# Reading a nanobody interface on leucyl/phenylalanyl-tRNA–protein transferase, one swap at a time

The target is leucyl/phenylalanyl-tRNA–protein transferase, a bacterial enzyme; this is the sequence used, possibly one domain of it: MPAAESATEEGLVAIGGALTVPRLREAYSRGLFPWSARPVTWWSPDPRAVFPLDGLRVSRRLAQKIRQQRYRVSVDEAFPAVIEACASQPRQGETTWITQPFQKAYAELHQAGAAHSLEIWGEDGSLVGGVYGVATGACFSGESMFHRRPDASKLALYHLVERLREKGFQLFDAQVLNPFTEQMGAVEISRSQFLALLRRAIAVDAGF

The binder is a nanobody, numbered straight along its chain, and the first parent sequence is: EVQLVESGGGLVQAGGSLRLSCVASGIITRDSVLAWYRQPPGNERDWVATIWRDILEYADSVKGRFTVSRDNAKNTLYLQMNSLEPEDTATYYCWDLLKEIWGQGTLVTVSS

Predicted structure:
Amino acid sequence: MPAAESATEEGLVAIGGALTVPRLREAYSRGLFPWSARPVTWWSPDPRAVFPLDGLRVSRRLAQKIRQQRYRVSVDEAFPAVIEACASQPRQGETTWITQPFQKAYAELHQAGAAHSLEIWGEDGSLVGGVYGVATGACFSGESMFHRRPDASKLALYHLVERLREKGFQLFDAQVLNPFTEQMGAVEISRSQFLALLRRAIAVDAGF
Amino acid sequence: EVQLVESGGGLVQAGGSLRLSCVASGIITRDSVLAWYRQPPGNERDWVATIWRDILEYADSVKGRFTVSRDNAKNTLYLQMNSLEPEDTATYYCWDLLKEIWGQGTLVTVSS
């Protein structure tokens, strides 16, 4: 794997290779993540988005829903359903980047204990929101989230941050900034700052 | 708006050769990420080859038979296809990864 610092202006580091458990573990430990499967492309953007673990923005409306607890939270109960729901969300233009080869690769990473999901269940037992990502030492790389009810992805993100804090995680990688993550408190830092934080975080096994 | 236009498709007998071209209306540089995909009849679009800087990547099914190249002065991507097999029958598309732009496709038919 080339160094993350060798990325193009757009953040592209490498093309090729396979989406295997060992390669995915190596990539995340080096601050790389894949975006496509055919061909596989590997990225390290500058700037890089992160969530401050103590700075998640919780609106008054979201805080009320958290207090009401008209939902159930679980971890790793339905990883295939979570990643499939993320893949099937409406997208502008083309099909999802979370293709079948991606889902297979991340299911294997989940079976190996490195990829995890958090689920939001409605009172009727339906899956209404969730998030999945990859744990590398004390770094959690959030890959994608979905909602089927208002605010369910925000609930998933809130409870994910609470779990990361409880488990002693040090870095929450959001990869690239978008309007949703910015609204929830994600910020951009330089690639060099991110990689310095990552090196410290991967030296600690937090245990998702 | 940038456009990609493929040409060079046609009917060829198994064992034959064909060269596809893809002309871009915009500028191609060594940092452009350009690829060939193909869509066999009744199937999904599948990756064939990619060129970026000095990196050439090929799908296993075409390694040793197909060669991707480019001429940046002509804003053109090429696919040289040798030892063609009936399974290579497909509509071939060029793709600019960073601009997320597809061409319109050129049909290649390989008869046995």
């Amino acid at each position: 794997m080339p160094a993350a610092e060798s990325a193009t202006e757009e953040g592209l580091v490498a093309i090729g290779g396979a989406l295997t458990v060992p390669r995915l573990r190596e990539a995340y430990s080096r601050g790389l993540f894949p975006w496509s499967a055919r061909p596989v492309t590997w990225w390290s953007p500058d700037p890089r988005a992160v969530f401050p673990l103590d700075g998640l923005r919780v609106s008054r409306r979201l805080a009320q829903k958290i207090r009401q607890q008209r939902y159930r939270v679980s971890v790793d109960e339905a990883f295939p359903a979570v990643i499939e729901a993320c893949a099937s969300q409406p997208r502008q233009g083309e099909t999802t980047w979370i293709t079948q080869p991606f889902q297979k690769a991340y299911a294997e990473l989940h079976q190996a204990g490195a990829a995890h999901s958090l689920e939001i269940w409605g009172e009727d037992g339906s899956l209404v929101g969730g998030v999945y990502g990859v744990a590398t030492g004390a770094c959690f790389s959030g890959e994608s989230m979905f909602h089927r009810r208002p605010d369910a992805s925000k609930l998933a993100l809130y409870h994910l941050v609470e779990r990361l804090r409880e488990k002693g995680f040090q870095l929450f990688d959001a990869q690239v900034l978008n309007p949703f993550t910015e609204q929830m408190g994600a910020v951009e830092i330089s690639r060099s700052q991110f990689l310095a934080l990552l090196r410290r975080a991967i030296a600690v096994d937090a245990g998702f | 708006e940038v456009q990609l236009v493929e040409s060079g498709g046609g009917l060829v007998q198994a064992g034959g050769s064909l060269r596809l071209s893809c002309v871009a209306s915009g500028i191609i540089t060594r940092d452009s990420v350009l690829a060939w995909y193909r869509q066999p009849p009744g199937n999904e679009r599948d990756w064939v080859a990619t060129i970026w800087r000095d990196i050439l990547e090929y799908a296993d099914s075409v390694k040793g038979r197909f060669t991707v190249s480019r001429d940046n002065a002509k804003n053109t991507l090429y696919l040289q296809m040798n030892s063609l097999e009936p399974e290579d029958t497909a509509t071939y598309y060029c793709w600019d990864l960073l601009k997320e732009i597809w061409g319109q496709g050129t049909l290649v038919t390989v008869s046995s």

Every structure, contact and ranking described here was computed; none was measured in a laboratory.

1. The first variant carried two swaps in CDR2 of the nanobody: T to W at position 50 and E to Y at position 57. In the parent sequence, T50 rested against I15 and P39 of the target, while E57 lay against the target's G16. With both swaps in place, the variant is expected to be a much weaker binder, so the parent sequence stayed as it was. The model did not settle on a reliable placement for this pair, which leaves no new contacts to read. Both swaps put a large aromatic ring where a smaller side chain had been, so crowding is a possible reason, but the two cannot be separated here.

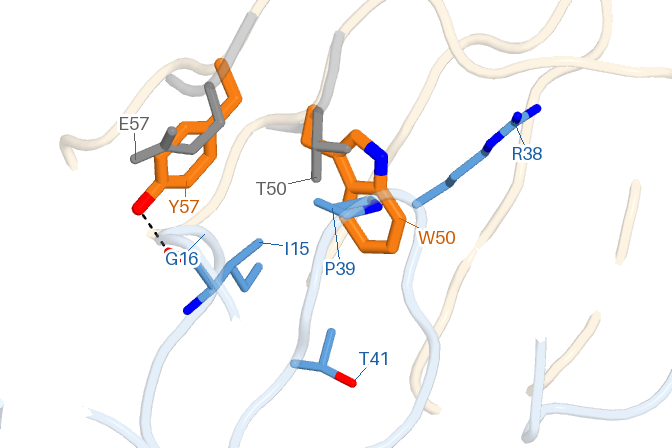
Close-up of T50W and E57Y, with the old side chains in gray, the new ones in orange and the target's I15, G16, R38, P39 and T41 in blue. These views use one predicted model apiece and draw its polar contacts as dashes; a bond that most other predictions lack is treated as absent in the text.

2. Next came a pair in CDR3: L to I at position 97 and L to H at position 98. Both leucines touched W43 of the target, and L98 also reached the target's E10. Against the parent sequence, this variant was far inferior by the score, and it was set aside. Again the predicted complex was too uncertain for its contacts to be trusted. Isoleucine is as greasy as leucine, whereas histidine is more polar, so H98 may have suited the tryptophan surface less well. That is only an inference, since the swaps were made together.

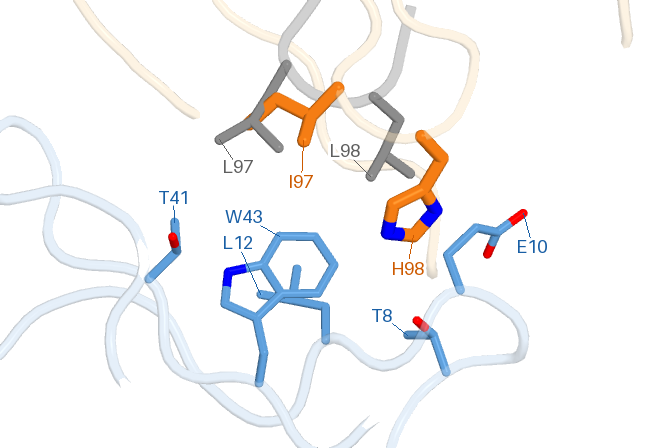
Close-up of L97I and L98H beside the target's T8, E10, L12, T41 and W43.

3. The third variant had a single swap in CDR2, I to T at position 55. In the parent sequence, I55 had no lasting contact with the target at all. What might a smaller, more polar side chain do there? This variant scored above the parent sequence by a plain margin, and T55 was carried forward. The new threonine made only a faint contact with I15 of the target. That is little to explain the gain, though a greasy side chain with no partner may simply be a poor use of an exposed position, and threonine is more at ease near water.

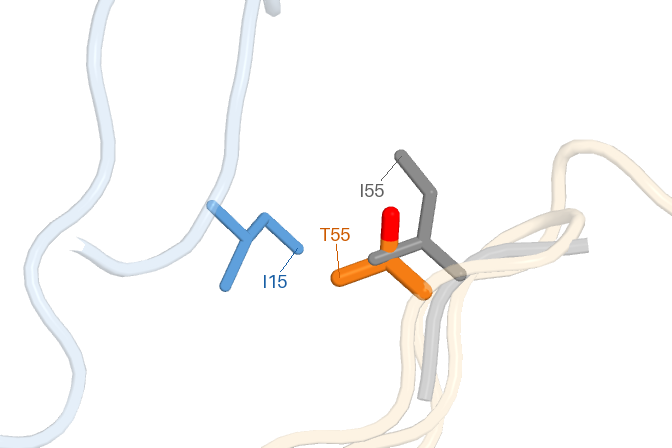
Close-up of I55T beside the target's I15.

4. Two CDR2 swaps followed: T to A at position 50 and W to F at position 52. T50 touched I15 of the target, and W52 lay across a whole strip of it: T8, L12, V13, A14 and I15. The variant is expected to be a much stronger binder than its parent, and both swaps were kept. F52 still covered all five of those target residues, while A50 only grazed I15 and P39. Around them, the binder's D31 now met T8, V33 moved from I15 to L12, and the side chain of R53 formed a hydrogen bond to the backbone of S6. Perhaps the two smaller side chains let the loops settle more closely, but the pair has to share the credit.

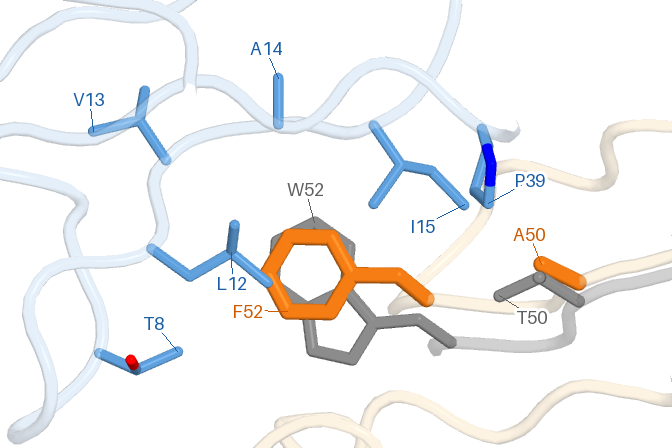
Close-up of T50A and W52F beside the target's T8, L12, V13, A14, I15 and P39.

5. The fifth variant joined a CDR2 swap, E to Y at position 57, with a CDR3 swap, L to V at position 97. In the updated parent sequence, E57 lay against I15 and G16 of the target, and L97 against W43. By the score, the double variant was inferior by a wide margin, so neither swap was retained. Y57 held on to I15 but lost G16, and V97 had no lasting contact. Elsewhere in the binder, F52 let go of V13 and T55 let go of I15, while L98 picked up L12. Valine is shorter than leucine, which may be why it lost the tryptophan, but these contacts cannot divide the blame between the two positions.

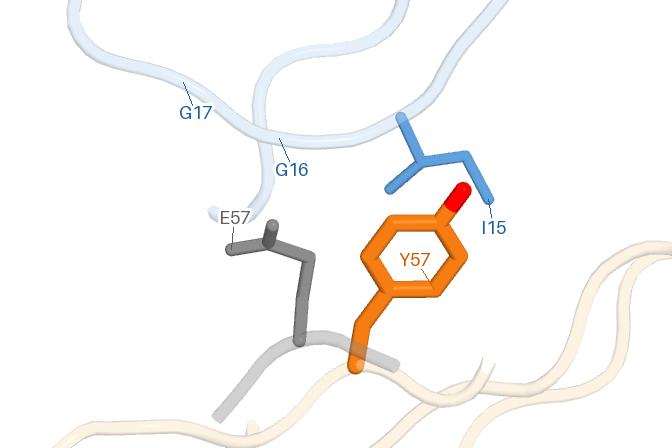
Close-up of E57Y beside the target's I15, G16 and G17.

6. Another pair spanned the same two loops: F to L at position 52 and L to Y at position 97. F52 covered T8, L12, V13, A14 and I15 of the target, and L97 sat on W43. This variant scored far below the parent sequence, which went on unchanged. L52 kept only A14 and I15. Y97 turned to P39 and T41 instead of W43, and the neighboring L98 lost W43 as well. Leucine lacks the broad, flat ring of phenylalanine, a likely reason for the smaller footprint at position 52, though the tyrosine may have done part of the harm.

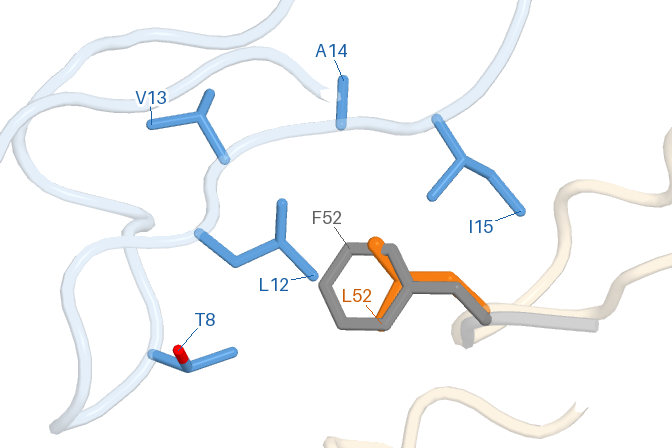
Close-up of F52L beside the target's T8, L12, V13, A14 and I15.

7. The next variant changed CDR3 alone, with L to M at position 97. The parent's L97 rested on W43 of the target. The outcome was a draw: the variant scored about level with the parent sequence, and L97 stayed. M97 touched T41 rather than W43, and the framework residue Y37 lost its side-chain hydrogen bond to the backbone of the target's R38. Methionine is also greasy and of similar size, which may be why the exchange cost so little.

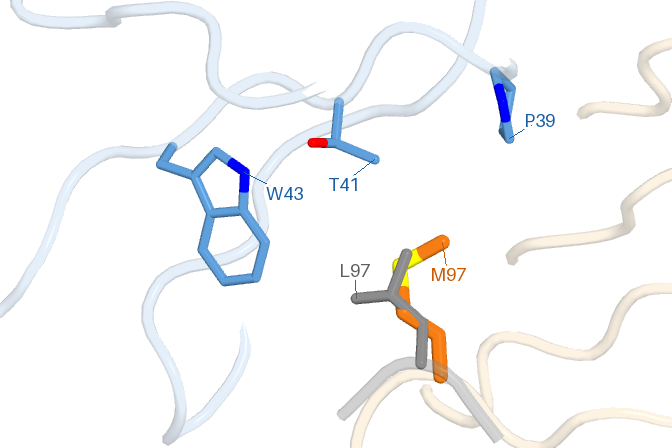
Close-up of L97M beside the target's P39, T41 and W43.

8. Two swaps in CDR2 came next: R to E at position 53 and T to S at position 55. The side chain of R53 made a hydrogen bond to the backbone of the target's S6, and T55 rested against I15. The variant is expected to be a far weaker binder, and the parent sequence kept both of its residues. S55 still touched I15, but E53 had no lasting contact. The swap at position 53 reverses a charge and loses a hydrogen bond, whereas threonine to serine is a small change. Suspicion therefore falls mainly on E53, without proof, because the two swaps were made together.

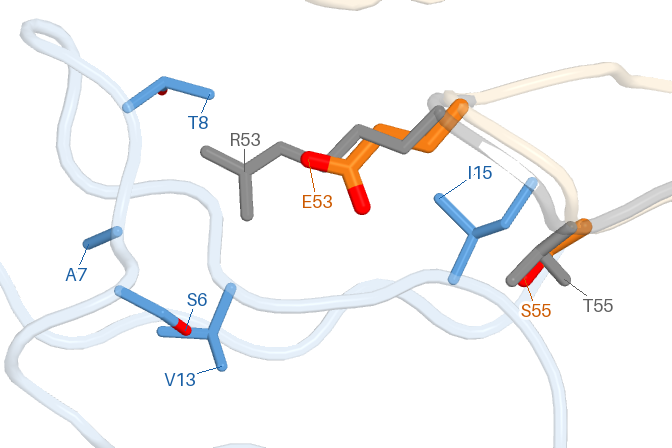
Close-up of R53E and T55S beside the target's S6, A7, T8, V13 and I15.

9. The ninth variant had one swap in CDR1, V to A at position 33. V33 had been touching L12 of the target. Does a greasy contact suffer when its side chain is trimmed, or does the space help? The variant was superior by the score, by a plain margin, and A33 entered the parent sequence. The alanine only brushed L12, but L98 in CDR3 now reached that same target residue. A smaller side chain at position 33 may have made room for the leucine.

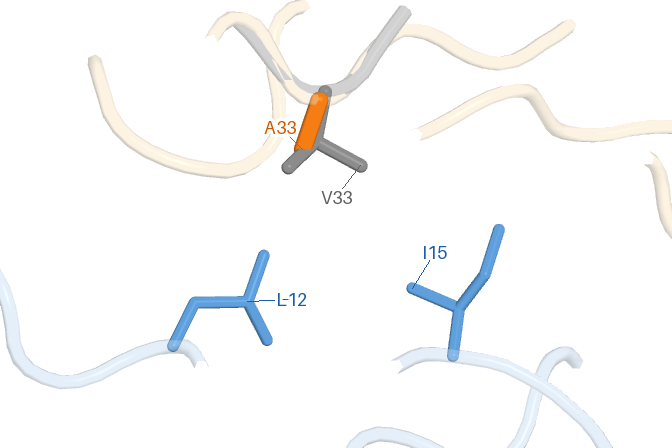
Close-up of V33A beside the target's L12 and I15.

10. Position 57 in CDR2 returned, this time on its own, with E to K. E57 lay against I15 and G16 of the target. The variant scored below the parent sequence, clearly though not drastically, and E57 remained. K57 touched the same two target residues, so the contacts themselves do not explain the drop. The obvious difference is the charge, negative before and positive after, which may suit these surroundings less well.

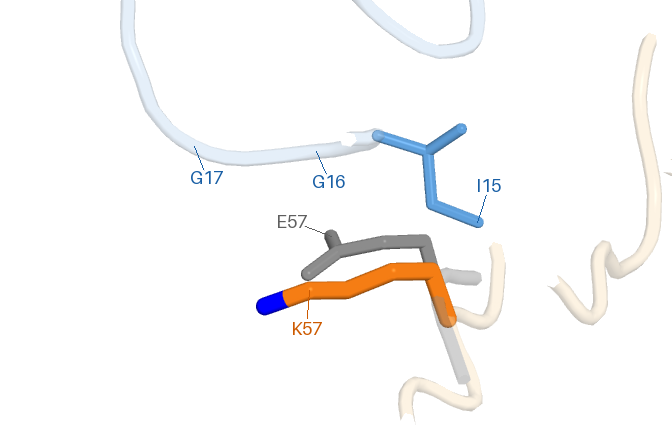
Close-up of E57K beside the target's I15, G16 and G17.

11. The eleventh variant paired D to S at position 31, in CDR1, with L to I at position 97, in CDR3. D31 touched T8 of the target and L97 touched W43. Together the swaps made next to no difference to the score, and the parent sequence was left alone. S31 made only a light contact with T8, and I97 had no lasting contact. So two contacts faded at little predicted cost, which suggests that neither carries much of the binding, unless one swap made up for the other.

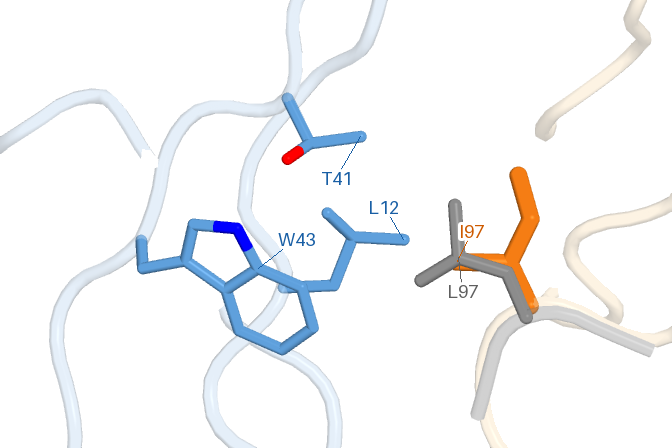
Close-up of L97I beside the target's L12, T41 and W43.

12. Next was T to R at position 55, in CDR2, where T55 rested on I15 of the target. The variant is expected to bind about as well as its parent, so T55 was kept. R55 still lay against I15. Part of its long side chain can cover a greasy neighbor while the charged end stays in water, which may be how the larger residue was accommodated.

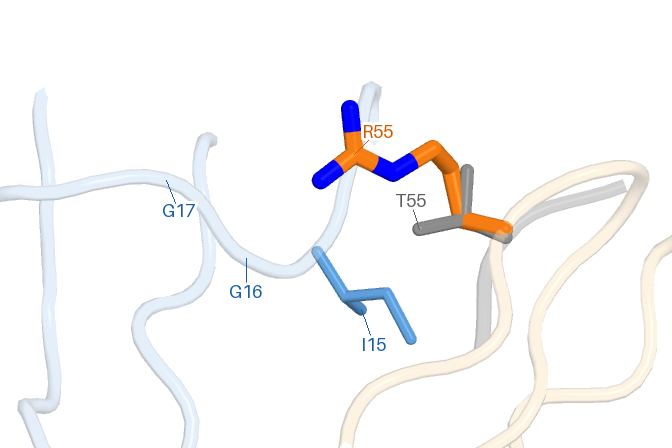
Close-up of T55R beside the target's I15, G16 and G17.

13. A single swap in CDR1 followed, D to E at position 31. D31 had been in contact with T8 of the target. By the score, variant and parent sequence could hardly be told apart, and the aspartate stayed. E31 touched T8 only lightly. The negative charge was unchanged and the side chain merely longer, so a small effect is no surprise.

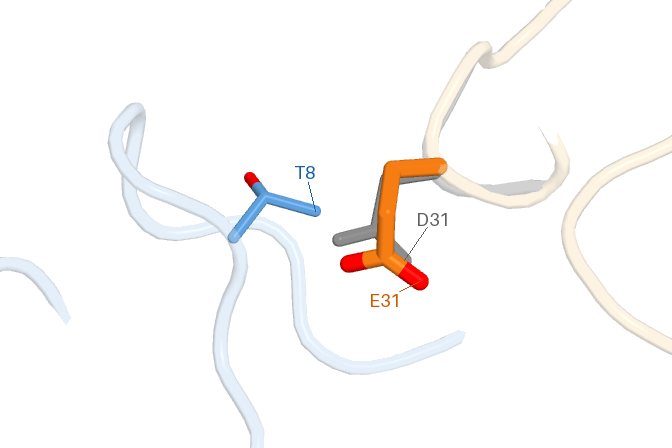
Close-up of D31E beside the target's T8.

14. One residue earlier in CDR1, the next variant had R to K at position 30. R30 made no lasting contact with the target. The score was essentially unmoved, and the parent sequence continued with its arginine. K30 had no lasting contact either. One positive residue replaced another without touching the target, which fits the flat result.

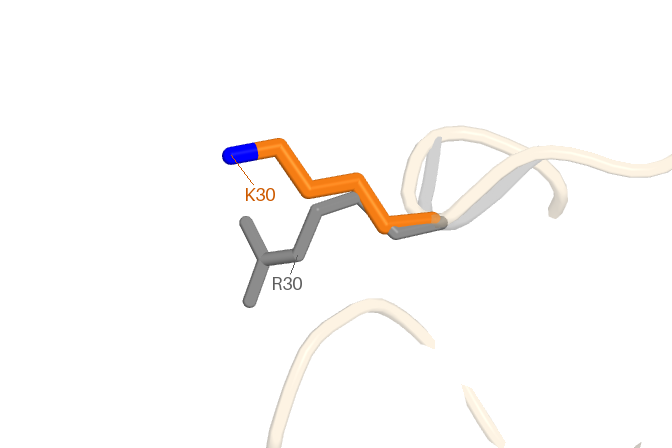
Close-up of R30K, with no target residue near enough to be drawn.

15. Position 55 in CDR2 came up once more, now with T to D. T55 again started out against I15 of the target. Would a negative charge matter here? The variant ranked level with the parent sequence, and T55 held its place. D55 kept its contact with I15 and added a side-chain hydrogen bond to that residue's backbone, while Y37 lost its hydrogen bond to the backbone of R38. One polar contact gained and another lost may roughly cancel out.

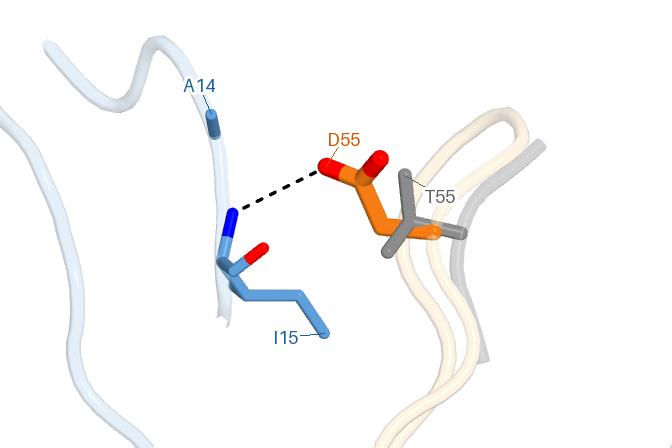
Close-up of T55D beside the target's A14 and I15.

16. Then F to W at position 52, in CDR2, brought back the tryptophan of the starting design, alone this time. F52 covered T8, L12, V13, A14 and I15 of the target. The variant is expected to be a weaker binder, by a plain margin, and F52 was retained. W52 touched the same five residues, yet D31 lost T8 and T55 lost I15. The larger ring system may push the neighboring loops slightly out of place.

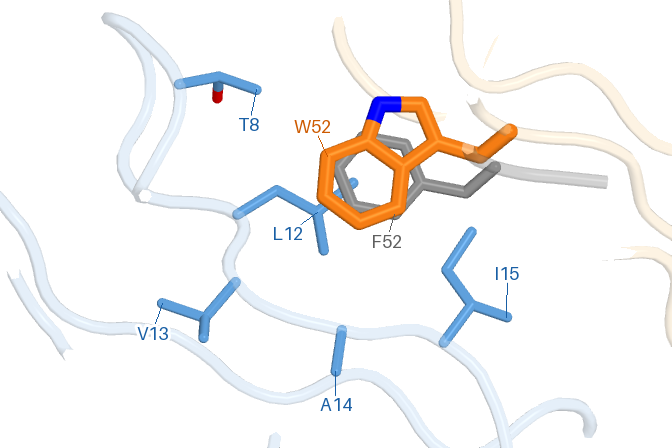
Close-up of F52W beside the target's T8, L12, V13, A14 and I15.

17. The seventeenth variant had L to Y at position 98, in CDR3. L98 touched T8, E10, L12 and W43 of the target. This one scored much the same as the parent sequence, which therefore stood. Y98 kept E10, L12 and W43 and formed a hydrogen bond to T8, while L97 beside it lost W43. Tyrosine offers both a ring and a polar hydroxyl, so it can plausibly stand in for leucine at this mixed site.

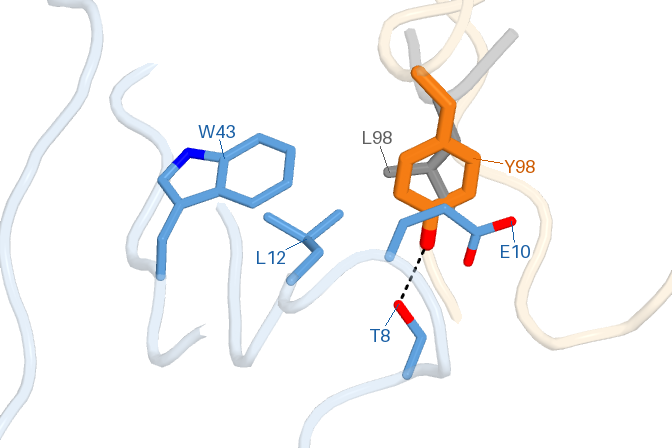
Close-up of L98Y beside the target's T8, E10, L12 and W43.

The best design overall is thus the starting nanobody with V33A, T50A, W52F and I55T, and it is predicted to bind far better than the start: EVQLVESGGGLVQAGGSLRLSCVASGIITRDSALAWYRQPPGNERDWVAAIFRDTLEYADSVKGRFTVSRDNAKNTLYLQMNSLEPEDTATYYCWDLLKEIWGQGTLVTVSS

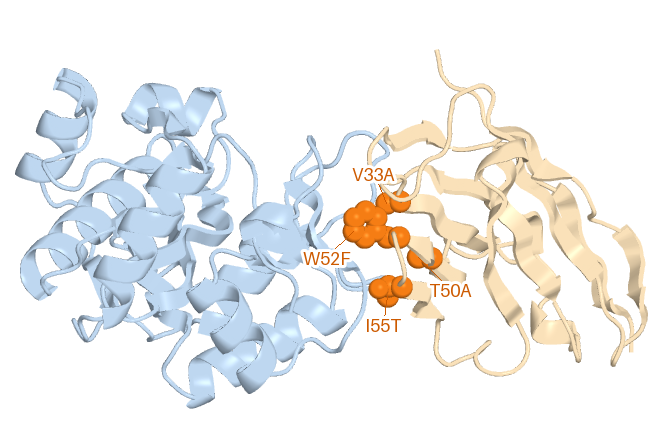
The whole final complex, with the target in pale blue, the binder in pale orange and the side chains that differ from the start as orange spheres.

What, then, does this target want from a binder? The predictions favor an aromatic side chain of moderate size at position 52, set against the greasy strip from L12 to I15 and neighboring T8. Phenylalanine did better than tryptophan when that swap was made alone, and leucine appeared only in a pair that fell badly. Around it, small residues seem to help. Alanine at position 33 earned its place by itself, while alanine at position 50 arrived together with F52 and shares the credit.

At position 57, keep the glutamate: lysine alone was worse, and tyrosine appeared in two poor pairs. R53, with its hydrogen bond to the backbone of S6, looks worth keeping, though its only replacement, glutamate, was tested alongside another swap. Position 55 favors threonine over isoleucine, but arginine and aspartate did about as well as threonine, so something polar seems to be enough.

In CDR3, position 98 wants a side chain that can cover L12 and W43. Leucine and tyrosine both served, while histidine is doubtful, having been seen only in a failed pair. Position 97 is more forgiving: methionine was neutral, and so was isoleucine when paired with S31, though isoleucine also sat in the failed pair with H98. Valine and tyrosine appeared there only in pairs that did poorly. Positions 30 and 31 tolerated the changes tried.

In the framework, D46 forms a salt bridge with the target's R38, and W47 covers R38 and P39. Neither was varied, so keeping them is prudent but untested. Y37 bonds to the backbone of R38, yet two variants lost that bond without a change in score.

The main things to avoid, as far as these predictions go, are extra bulk at position 52, a positive charge at position 57, and the assumption that more contact always means a better binder.